# Mutating a nanobody against a Clostridium thioredoxin

The target was a Clostridium protein described as a thiol-disulfide isomerase and thioredoxin.

Target sequence: MVKLNSLQEIEEYIKSNDISFLYFGNETCGVCTALLPKIIEILKRYPNIKMAYIEIDDVKLAMERYSIFTIPVILLYVEGKETIREARFISVNDVEEKLKRISTIYK

Starting nanobody, numbered sequentially like the target: QVQLVESGGGLVQAGGSLRLSCAASGFTISNYLVAWYRQAPGKEREWVAAILISGGITKYADSVKGRFTISRDNAKNTVYLQMNSLKPEDTAVYYCYVLRGREYWGQGTQVTVSA

The predicted pose of the binder on its target:
């Protein structure tokens, strides 16, 4: 799992991958730490989806740049375009179903 | 409100051609990946073709490569599926699909290919 530590690293990651899966959270967020292992396990099944983790307190400028007002937030970028934004009541099953469809297209 | 409306389905003899249309309203279709799926009776919905956001890159399921062509007309906010050399196995309901936060599906258009 890749950790991104700046806006430039996030932008470069989005640009260099067909499908980027960005997980925004922090270590002290109980929901974030409970959800993250489940997400990591799912992404193992979709190697063409490039996952990255952002510790939001280390990249505070990402809050404004990517409109992150709560955590955790999942952003999926497809060819540089924000395609999925999951926050609040994140359903792991709903997320995986979308990833499966997208992964099939980019194999 | 976001809508996808498929059209162009019908009955055609094997070897024939059809052109399906997916007209989008409520959003700009060229900003999103657009795909065609199909579902034959008693089978799972399966992927057929996609046009990527870049627009110059198209992808096809192996079963339709060389016979089907997906394209996009940005001025009409519409995606097309040109289906040539149709086979009875292509008989299905064809659905337009867009992922835009959530999944959007059209209502489907029936394609029936007779021997």
């Amino acid at each position: 799992m890749v950790k991104l530590n700046s806006l430039q690293e996030i932008e470069e990651y989005i640009k260099s991958n067909d499908i980027s899966f960005l997980y925004f959270g922090n270590e002290t967020c109980g929901v974030c730490t409970a959800l993250l292992p489940k997400i990591i396990e799912i992404l193992k099944r979709y190697p063409n989806i490039k996952m990255a983790y952002i510790e939001i307190d280390d990249v505070k400028l990402a809050m404004e740049r990517y409109s992150i007002f709560t955590i955790p937030v999942i952003l999926l970028y497809v060819e540089g375009k924000e395609t999925i934004r999951e926050a609040r009541f994140i359903s792991v099953n709903d997320v995986e179903e979308k990833l499966k469809r997208i992964s099939t297209i980019y194999k | 409100q976001v809508q996808l409306v498929e059209s162009g389905g019908g009955l055609v003899q094997a070897g024939g051609s059809l052109r399906l249309s997916c007209a989008a309203s409520g959003f700009t279709i060229s900003n999103y990946l657009v795909a065609w799926y199909r579902q034959a009776p008693g089978k799972e919905r399966e992927w057929v073709a996609a046009i990527l956001i870049s627009g110059g890159i198209t992808k096809y399921a192996d079963s339709v490569k060389g016979r089907f062509t997906i394209s996009r007309d940005n001025a009409k906010n519409t995606v097309y599926l040109q289906m040539n050399s149709l086979k009875p196995e292509d008989t299905a309901v064809y659905y337009c699909y867009v992922l835009r936060g959530r999944e959007y599906w059209g209502q489907g258009t029936q394609v029936t290919v007779s021997a």

Every structure and effect on binding reported here came from computation, not experiment.

## I57R

Taken alone, the I57R variant was predicted to bind the target more tightly than the starting design. In the binder's CDR2, Ile57 had made no consistent contact, whereas arginine formed a salt bridge with target Asp18. A long, positive side chain may have made use of an idle position by reaching an acidic neighbor. This variant became the incumbent, the best design so far and the base for further mutation.

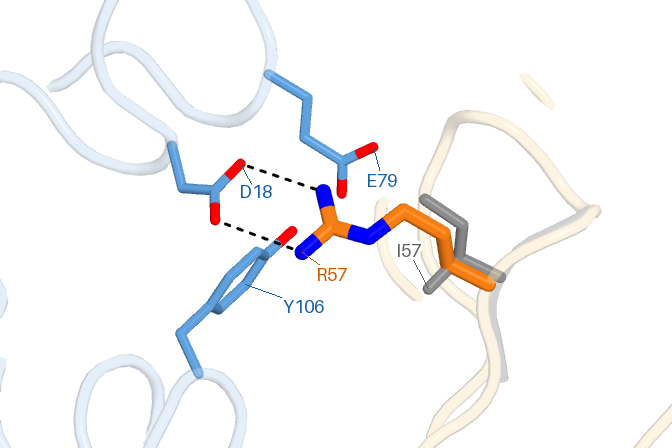
I57R near target Asp18, Glu79 and Tyr106, with the old side chain in gray, the new one in orange and target residues in blue. In every panel, a dashed line is a polar contact in that particular model; the description keeps to bonds found in a majority of the models.

## R102K

For the R102K variant, the predicted affinity held steady. The binder's Arg102, in CDR3, only grazed target Lys98, and lysine did the same. Exchanging one positive side chain for another probably mattered little with so little contact at stake. The incumbent stayed.

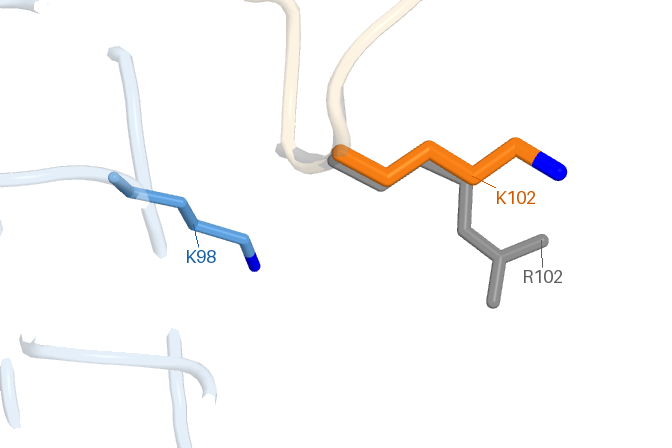
R102K beside target Lys98.

## E103L

The modelled binding of E103L was far weaker than the incumbent's. The binder's Glu103, in CDR3, had rested against target Lys98 and formed a salt bridge with target Arg101, although it also lay near the like-charged target Glu97. The leucine variant could not be placed reliably, leaving its contacts unknown. A purely hydrophobic side chain was plausibly a poor match for this charged patch, and the mutation was dropped.

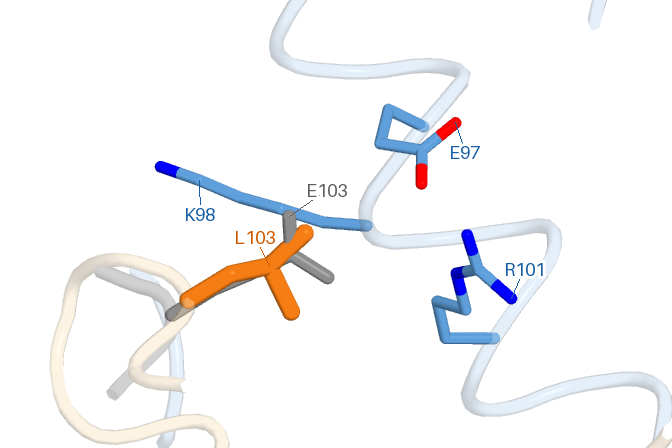
E103L with target Glu97, Lys98 and Arg101.

## G101P

With G101P, predicted binding fell sharply. The backbone of the binder's Gly101, in CDR3, had hydrogen-bonded to target Lys98 and to the backbone of target Thr83, in a strand. Proline lost both bonds and leaned on target Ile84, while binder Glu103 gained packing against target Arg101. Proline has no amide hydrogen and restricts the backbone, so it probably disrupted the pairing with the strand. Glycine was retained.

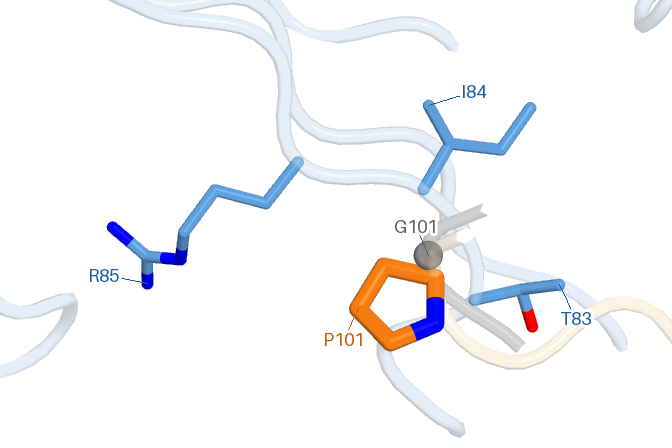
G101P alongside target Thr83, Ile84 and Arg85.

## Y97R

With Y97R in place, the binder was predicted to underperform the incumbent by a wide margin. Its Tyr97, at the base of CDR3, had lain against Arg101 on a target helix. No trustworthy binding arrangement emerged for the variant. Replacing an aromatic ring with a positive charge beside a target arginine could have introduced repulsion, though that remained an inference. Tyrosine stayed.

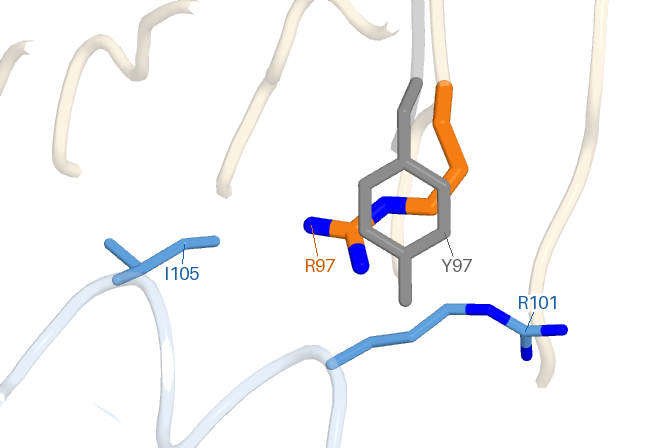
Y97R near target Arg101 and Ile105.

## E103D

I'd call E103D a loser for predicted binding. Aspartate at this binder position kept the salt bridge with target Arg101 and was no longer close to target Glu97, but it gave up glutamate's packing against target Lys98. Since the charge was unchanged, the missing methylene group was the likely cost: reach seemed to matter here. The mutation was set aside.

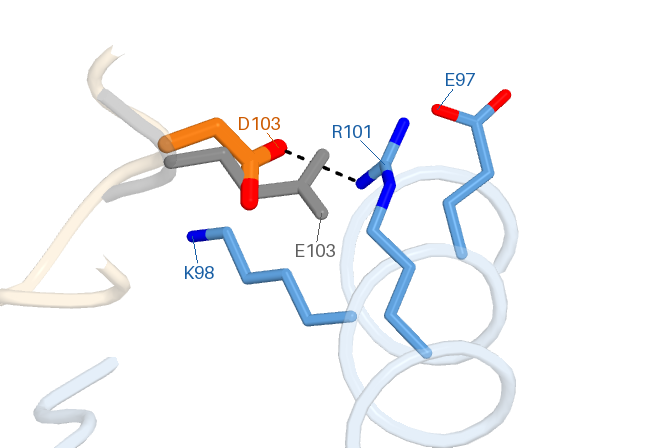
E103D among target Glu97, Lys98 and Arg101.

## E103Q

On its own, E103Q was expected to bind about as tightly as the incumbent. The binder's glutamine preserved the packing against target Lys98 and hydrogen-bonded to target Glu97 and Arg101, replacing both the like-charge encounter and the salt bridge. Together with leucine and aspartate, this suggested that the position needed a polar tip on a side chain of glutamate's length, with charge optional. The tie left Glu103 in place.

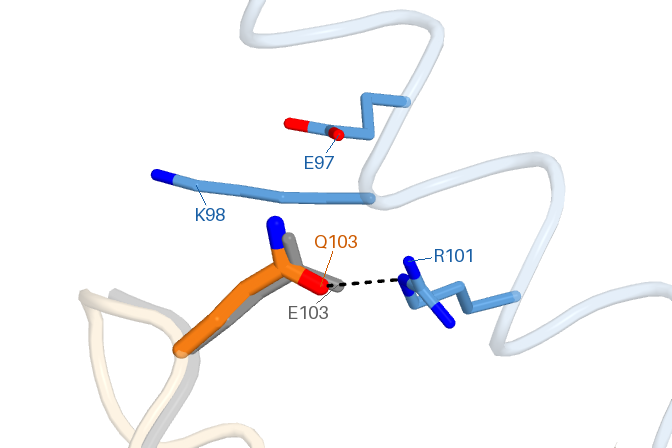
E103Q facing target Glu97, Lys98 and Arg101.

## G101R

For the G101R variant, the computed affinity declined. Arginine in the binder kept glycine's backbone bonds to target Thr83 and Lys98 and added a salt bridge with target Glu82. However, it also brought its positive charge close to target Arg85. That repulsion may have outweighed the new ion pair, a reminder to check all the neighbors of an added charge. The incumbent was unchanged.

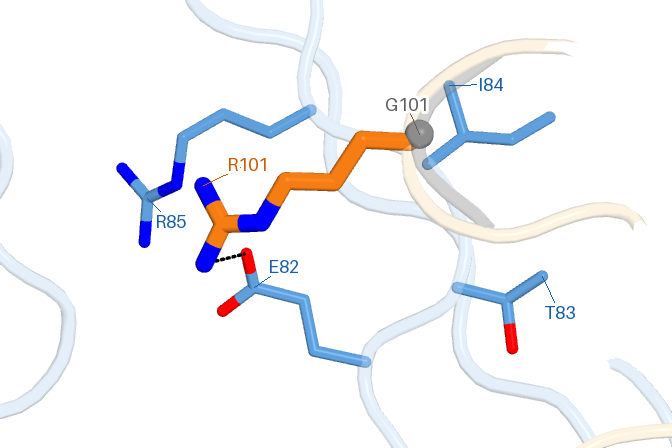
G101R with target Glu82, Thr83, Ile84 and Arg85.

## L99N

The binding predicted for L99N was much weaker than that of the incumbent. The binder's Leu99, in CDR3, had nestled among target Thr83, Ile84, Lys98 and Ile102, where a strand met a helix. The asparagine variant gave no dependable model of the complex. Its shorter, polar side chain presumably could not replace leucine's close hydrophobic fit, and it was discarded.

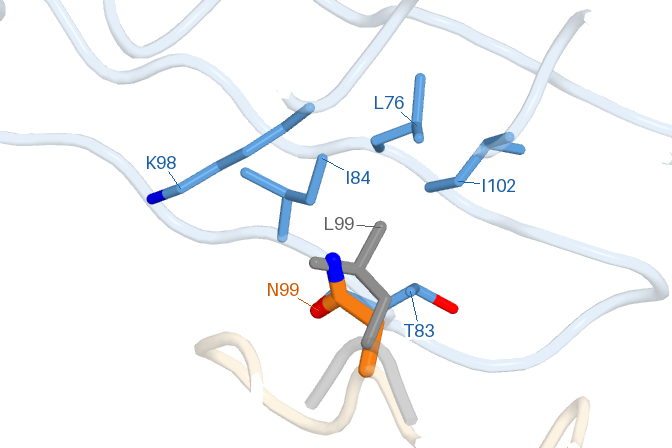
L99N amid target Leu76, Thr83, Ile84, Lys98 and Ile102.

## S54P

On introducing S54P, modelled binding went down steeply. The binder's Ser54, in CDR2, had used its backbone to hydrogen-bond to Glu79 in a target loop. Proline made no lasting contact, and the neighboring binder Ile53 lost its own backbone bond to that glutamate. Binder Lys59 gained contact with target Ile105, but proline had probably spoiled the loop's grip on Glu79 by removing a donor and changing its shape. Serine stayed.

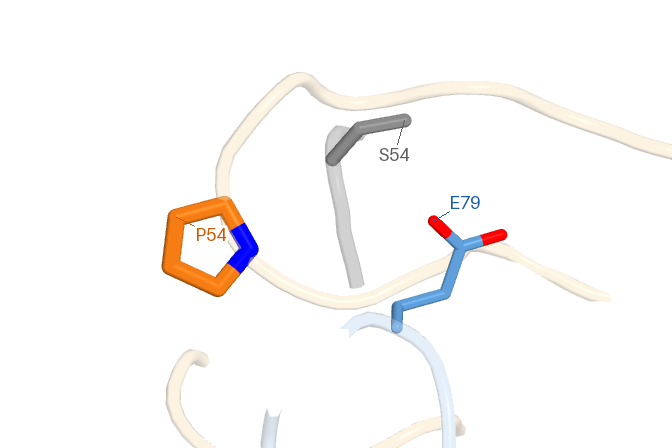
S54P next to target Glu79.

## R102Q

Carrying R102Q, the binder matched the incumbent in predicted binding. Glutamine lost arginine's faint contact with target Lys98, while binder Glu103 picked up packing against target Arg101. With lysine and now a neutral residue both tolerated, the side chain at binder position 102 appeared to contribute little. Arginine was kept.

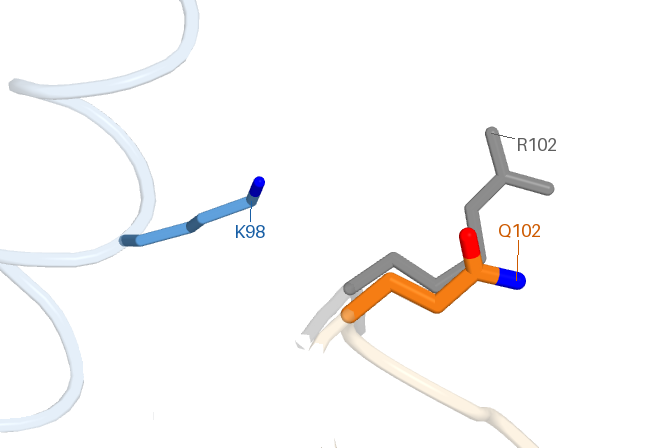
R102Q near target Lys98.

## L99F

I'd count L99F a heavy loss for predicted binding. Where the binder's leucine had fitted against target Thr83, Ile84, Lys98 and Ile102, phenylalanine left the binding arrangement uncertain. A rigid aromatic ring may have been too bulky for the space. Read alongside asparagine, the result suggested that this site selected for size and shape as well as hydrophobicity. Leucine remained.

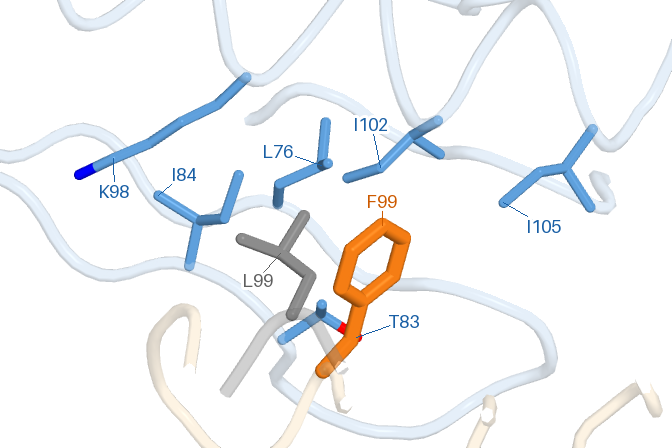
L99F with target Leu76, Thr83, Ile84, Lys98, Ile102 and Ile105.

## S54Y

By itself, S54Y was predicted to bind less tightly than the incumbent. Tyrosine kept the binder's backbone bond to target Glu79 and added packing against that residue, but the salt bridge between binder Arg57 and target Asp18 disappeared. The large ring may have shifted CDR2, although the contacts did not establish the cause. The mutation was not adopted.

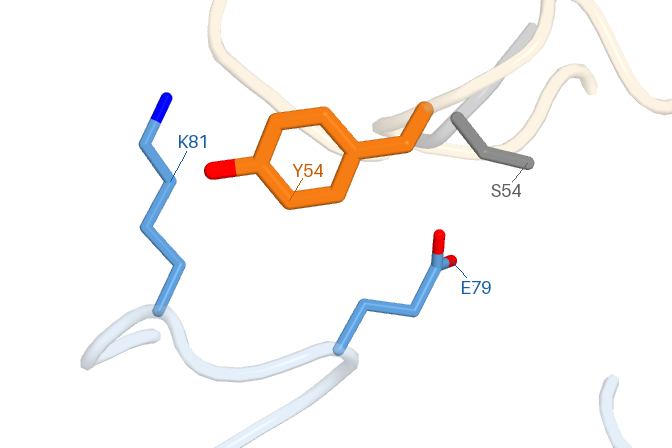
S54Y beside target Glu79 and Lys81.

## L52V

For L52V, the expected affinity dropped. The binder's Leu52, in CDR2, had sat against target Tyr106, and valine touched both Tyr106 and Glu79. Binder Lys59 gained contact with target Ile105, but binder Arg57, Tyr97 and Leu99 lost their respective contacts with target Asp18, Arg101 and Lys98. The shorter, beta-branched side chain may have seated the binder differently. The incumbent stood.

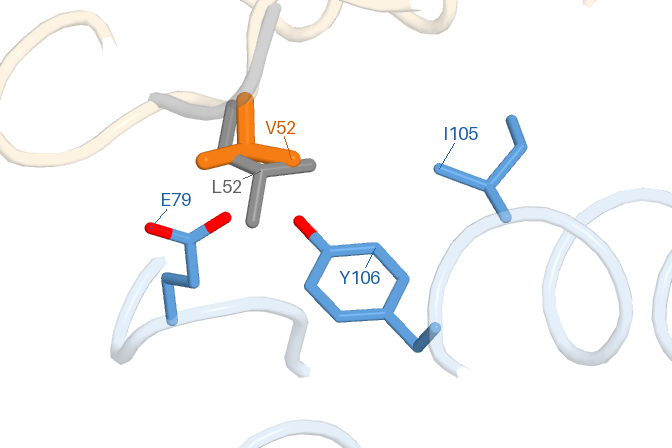
L52V with target Glu79, Ile105 and Tyr106.

## Y32N

The computed binding of Y32N was far stronger than the incumbent's. The binder's Tyr32, in CDR1, had only brushed target Glu82, whereas asparagine hydrogen-bonded to target Lys81, as did the backbone of binder Asn31. In the binder's framework, Tyr37 gained a hydrogen bond to the backbone of target Arg101, and Glu44 formed a salt bridge with target Lys100.

The three contacts lost with L52V, from binder Arg57, Tyr97 and Leu99, vanished here too, so their absence alone could not explain that earlier decline. A small polar residue in place of the ring may have let the whole nanobody settle more favorably. This variant, I57R/Y32N, became the incumbent.

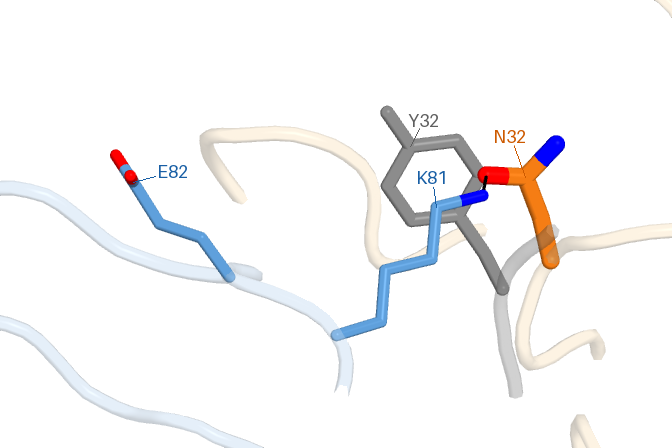
Y32N near target Lys81 and Glu82.

## L52H

With L52H, predicted binding went far down. Histidine kept leucine's contact with target Tyr106 and added one with target Glu79, while binder Glu103 gained packing against target Arg101. Yet binder Tyr37 and Lys59 lost hydrogen bonds to the backbone of target Arg101 and Ile105, respectively, and binder Glu44 lost its salt bridge with target Lys100. As with valine, departing from leucine's shape seemed to disturb the wider interface. The mutation was rejected.

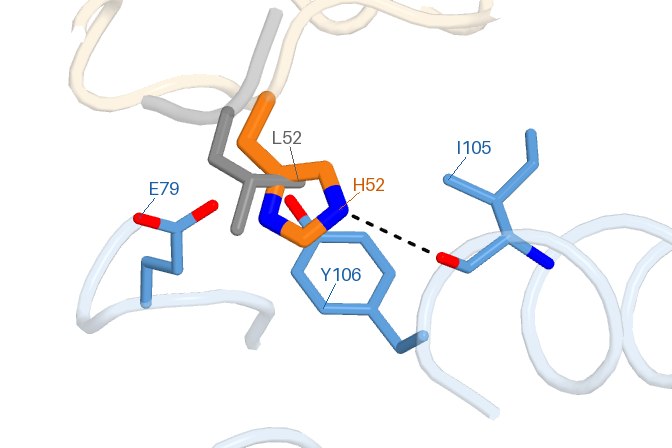
L52H among target Glu79, Ile105 and Tyr106.

## G101K

With G101K in place, the binder was predicted to equal the incumbent. Lysine preserved the backbone pairing with target Thr83 and showed neither arginine's salt bridge with target Glu82 nor its approach to target Arg85. The position could apparently accept a long side chain, though lysine and arginine were tried on different incumbents. Binder Asn32 lost its hydrogen bond to target Lys81, suggesting that this bond alone did not account for the Y32N gain. Glycine was kept.

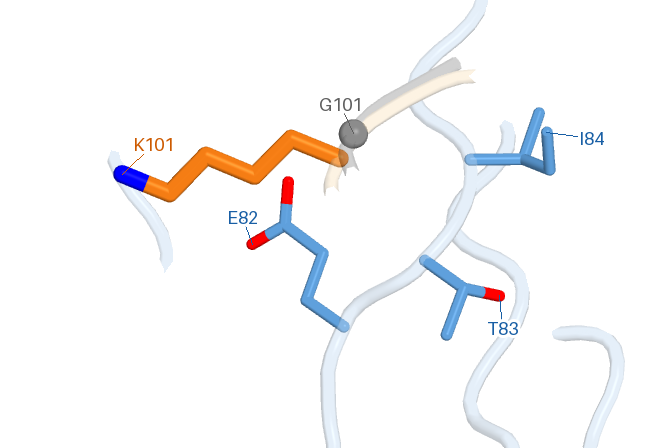
G101K alongside target Glu82, Thr83 and Ile84.

## What the predictions favored

The best design overall was I57R/Y32N, which gave a confidently modelled interface and was predicted to bind far better than the starting nanobody.

Final sequence: QVQLVESGGGLVQAGGSLRLSCAASGFTISNNLVAWYRQAPGKEREWVAAILISGGRTKYADSVKGRFTISRDNAKNTVYLQMNSLKPEDTAVYYCYVLRGREYWGQGTQVTVSA

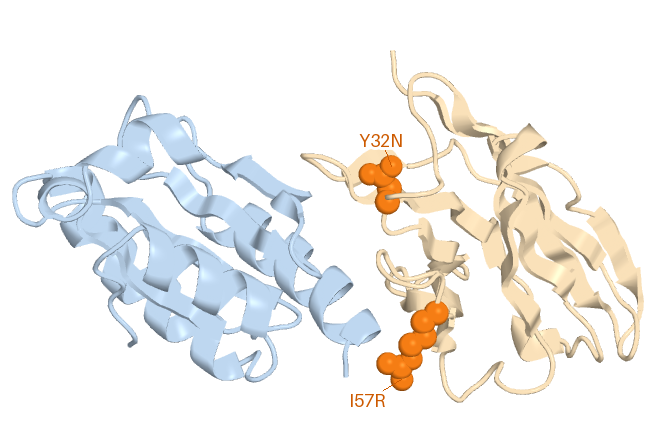
The whole final complex, with the target in pale blue, the binder in pale orange and side chains that differ from the start as orange spheres.

The predictions favored a close hydrophobic fit, with binder Leu99 against target Thr83, Ile84 and Ile102, and binder Leu52 against target Tyr106. Binder Leu33, Trp47 and Ala50 gathered around target Ile105, and binder Trp105 met target Arg101, though none of these four was varied.

Around that core, they favored backbone hydrogen bonds from binder Ile53 and Ser54 to target Glu79, and from binder positions 101 and 102 to target Thr83. Small serine suited position 54, glycine or lysine suited 101, and the side chain at 102 mattered little. Binder position 103 called for the reach and polarity of glutamate or glutamine near target Lys98 and Arg101.

The largest predicted gain came from a small polar asparagine at binder position 32, near target Lys81, accompanied by new framework contacts with the target helix. Arginine at binder position 57 also helped when introduced, although its salt bridge was absent from the final model. The changes to avoid in the binder were proline at 54 or 101, a bulky ring at 54, arginine at 97 or 101, a shortened or nonpolar side chain at 103, and departures from leucine's shape at 52 and 99.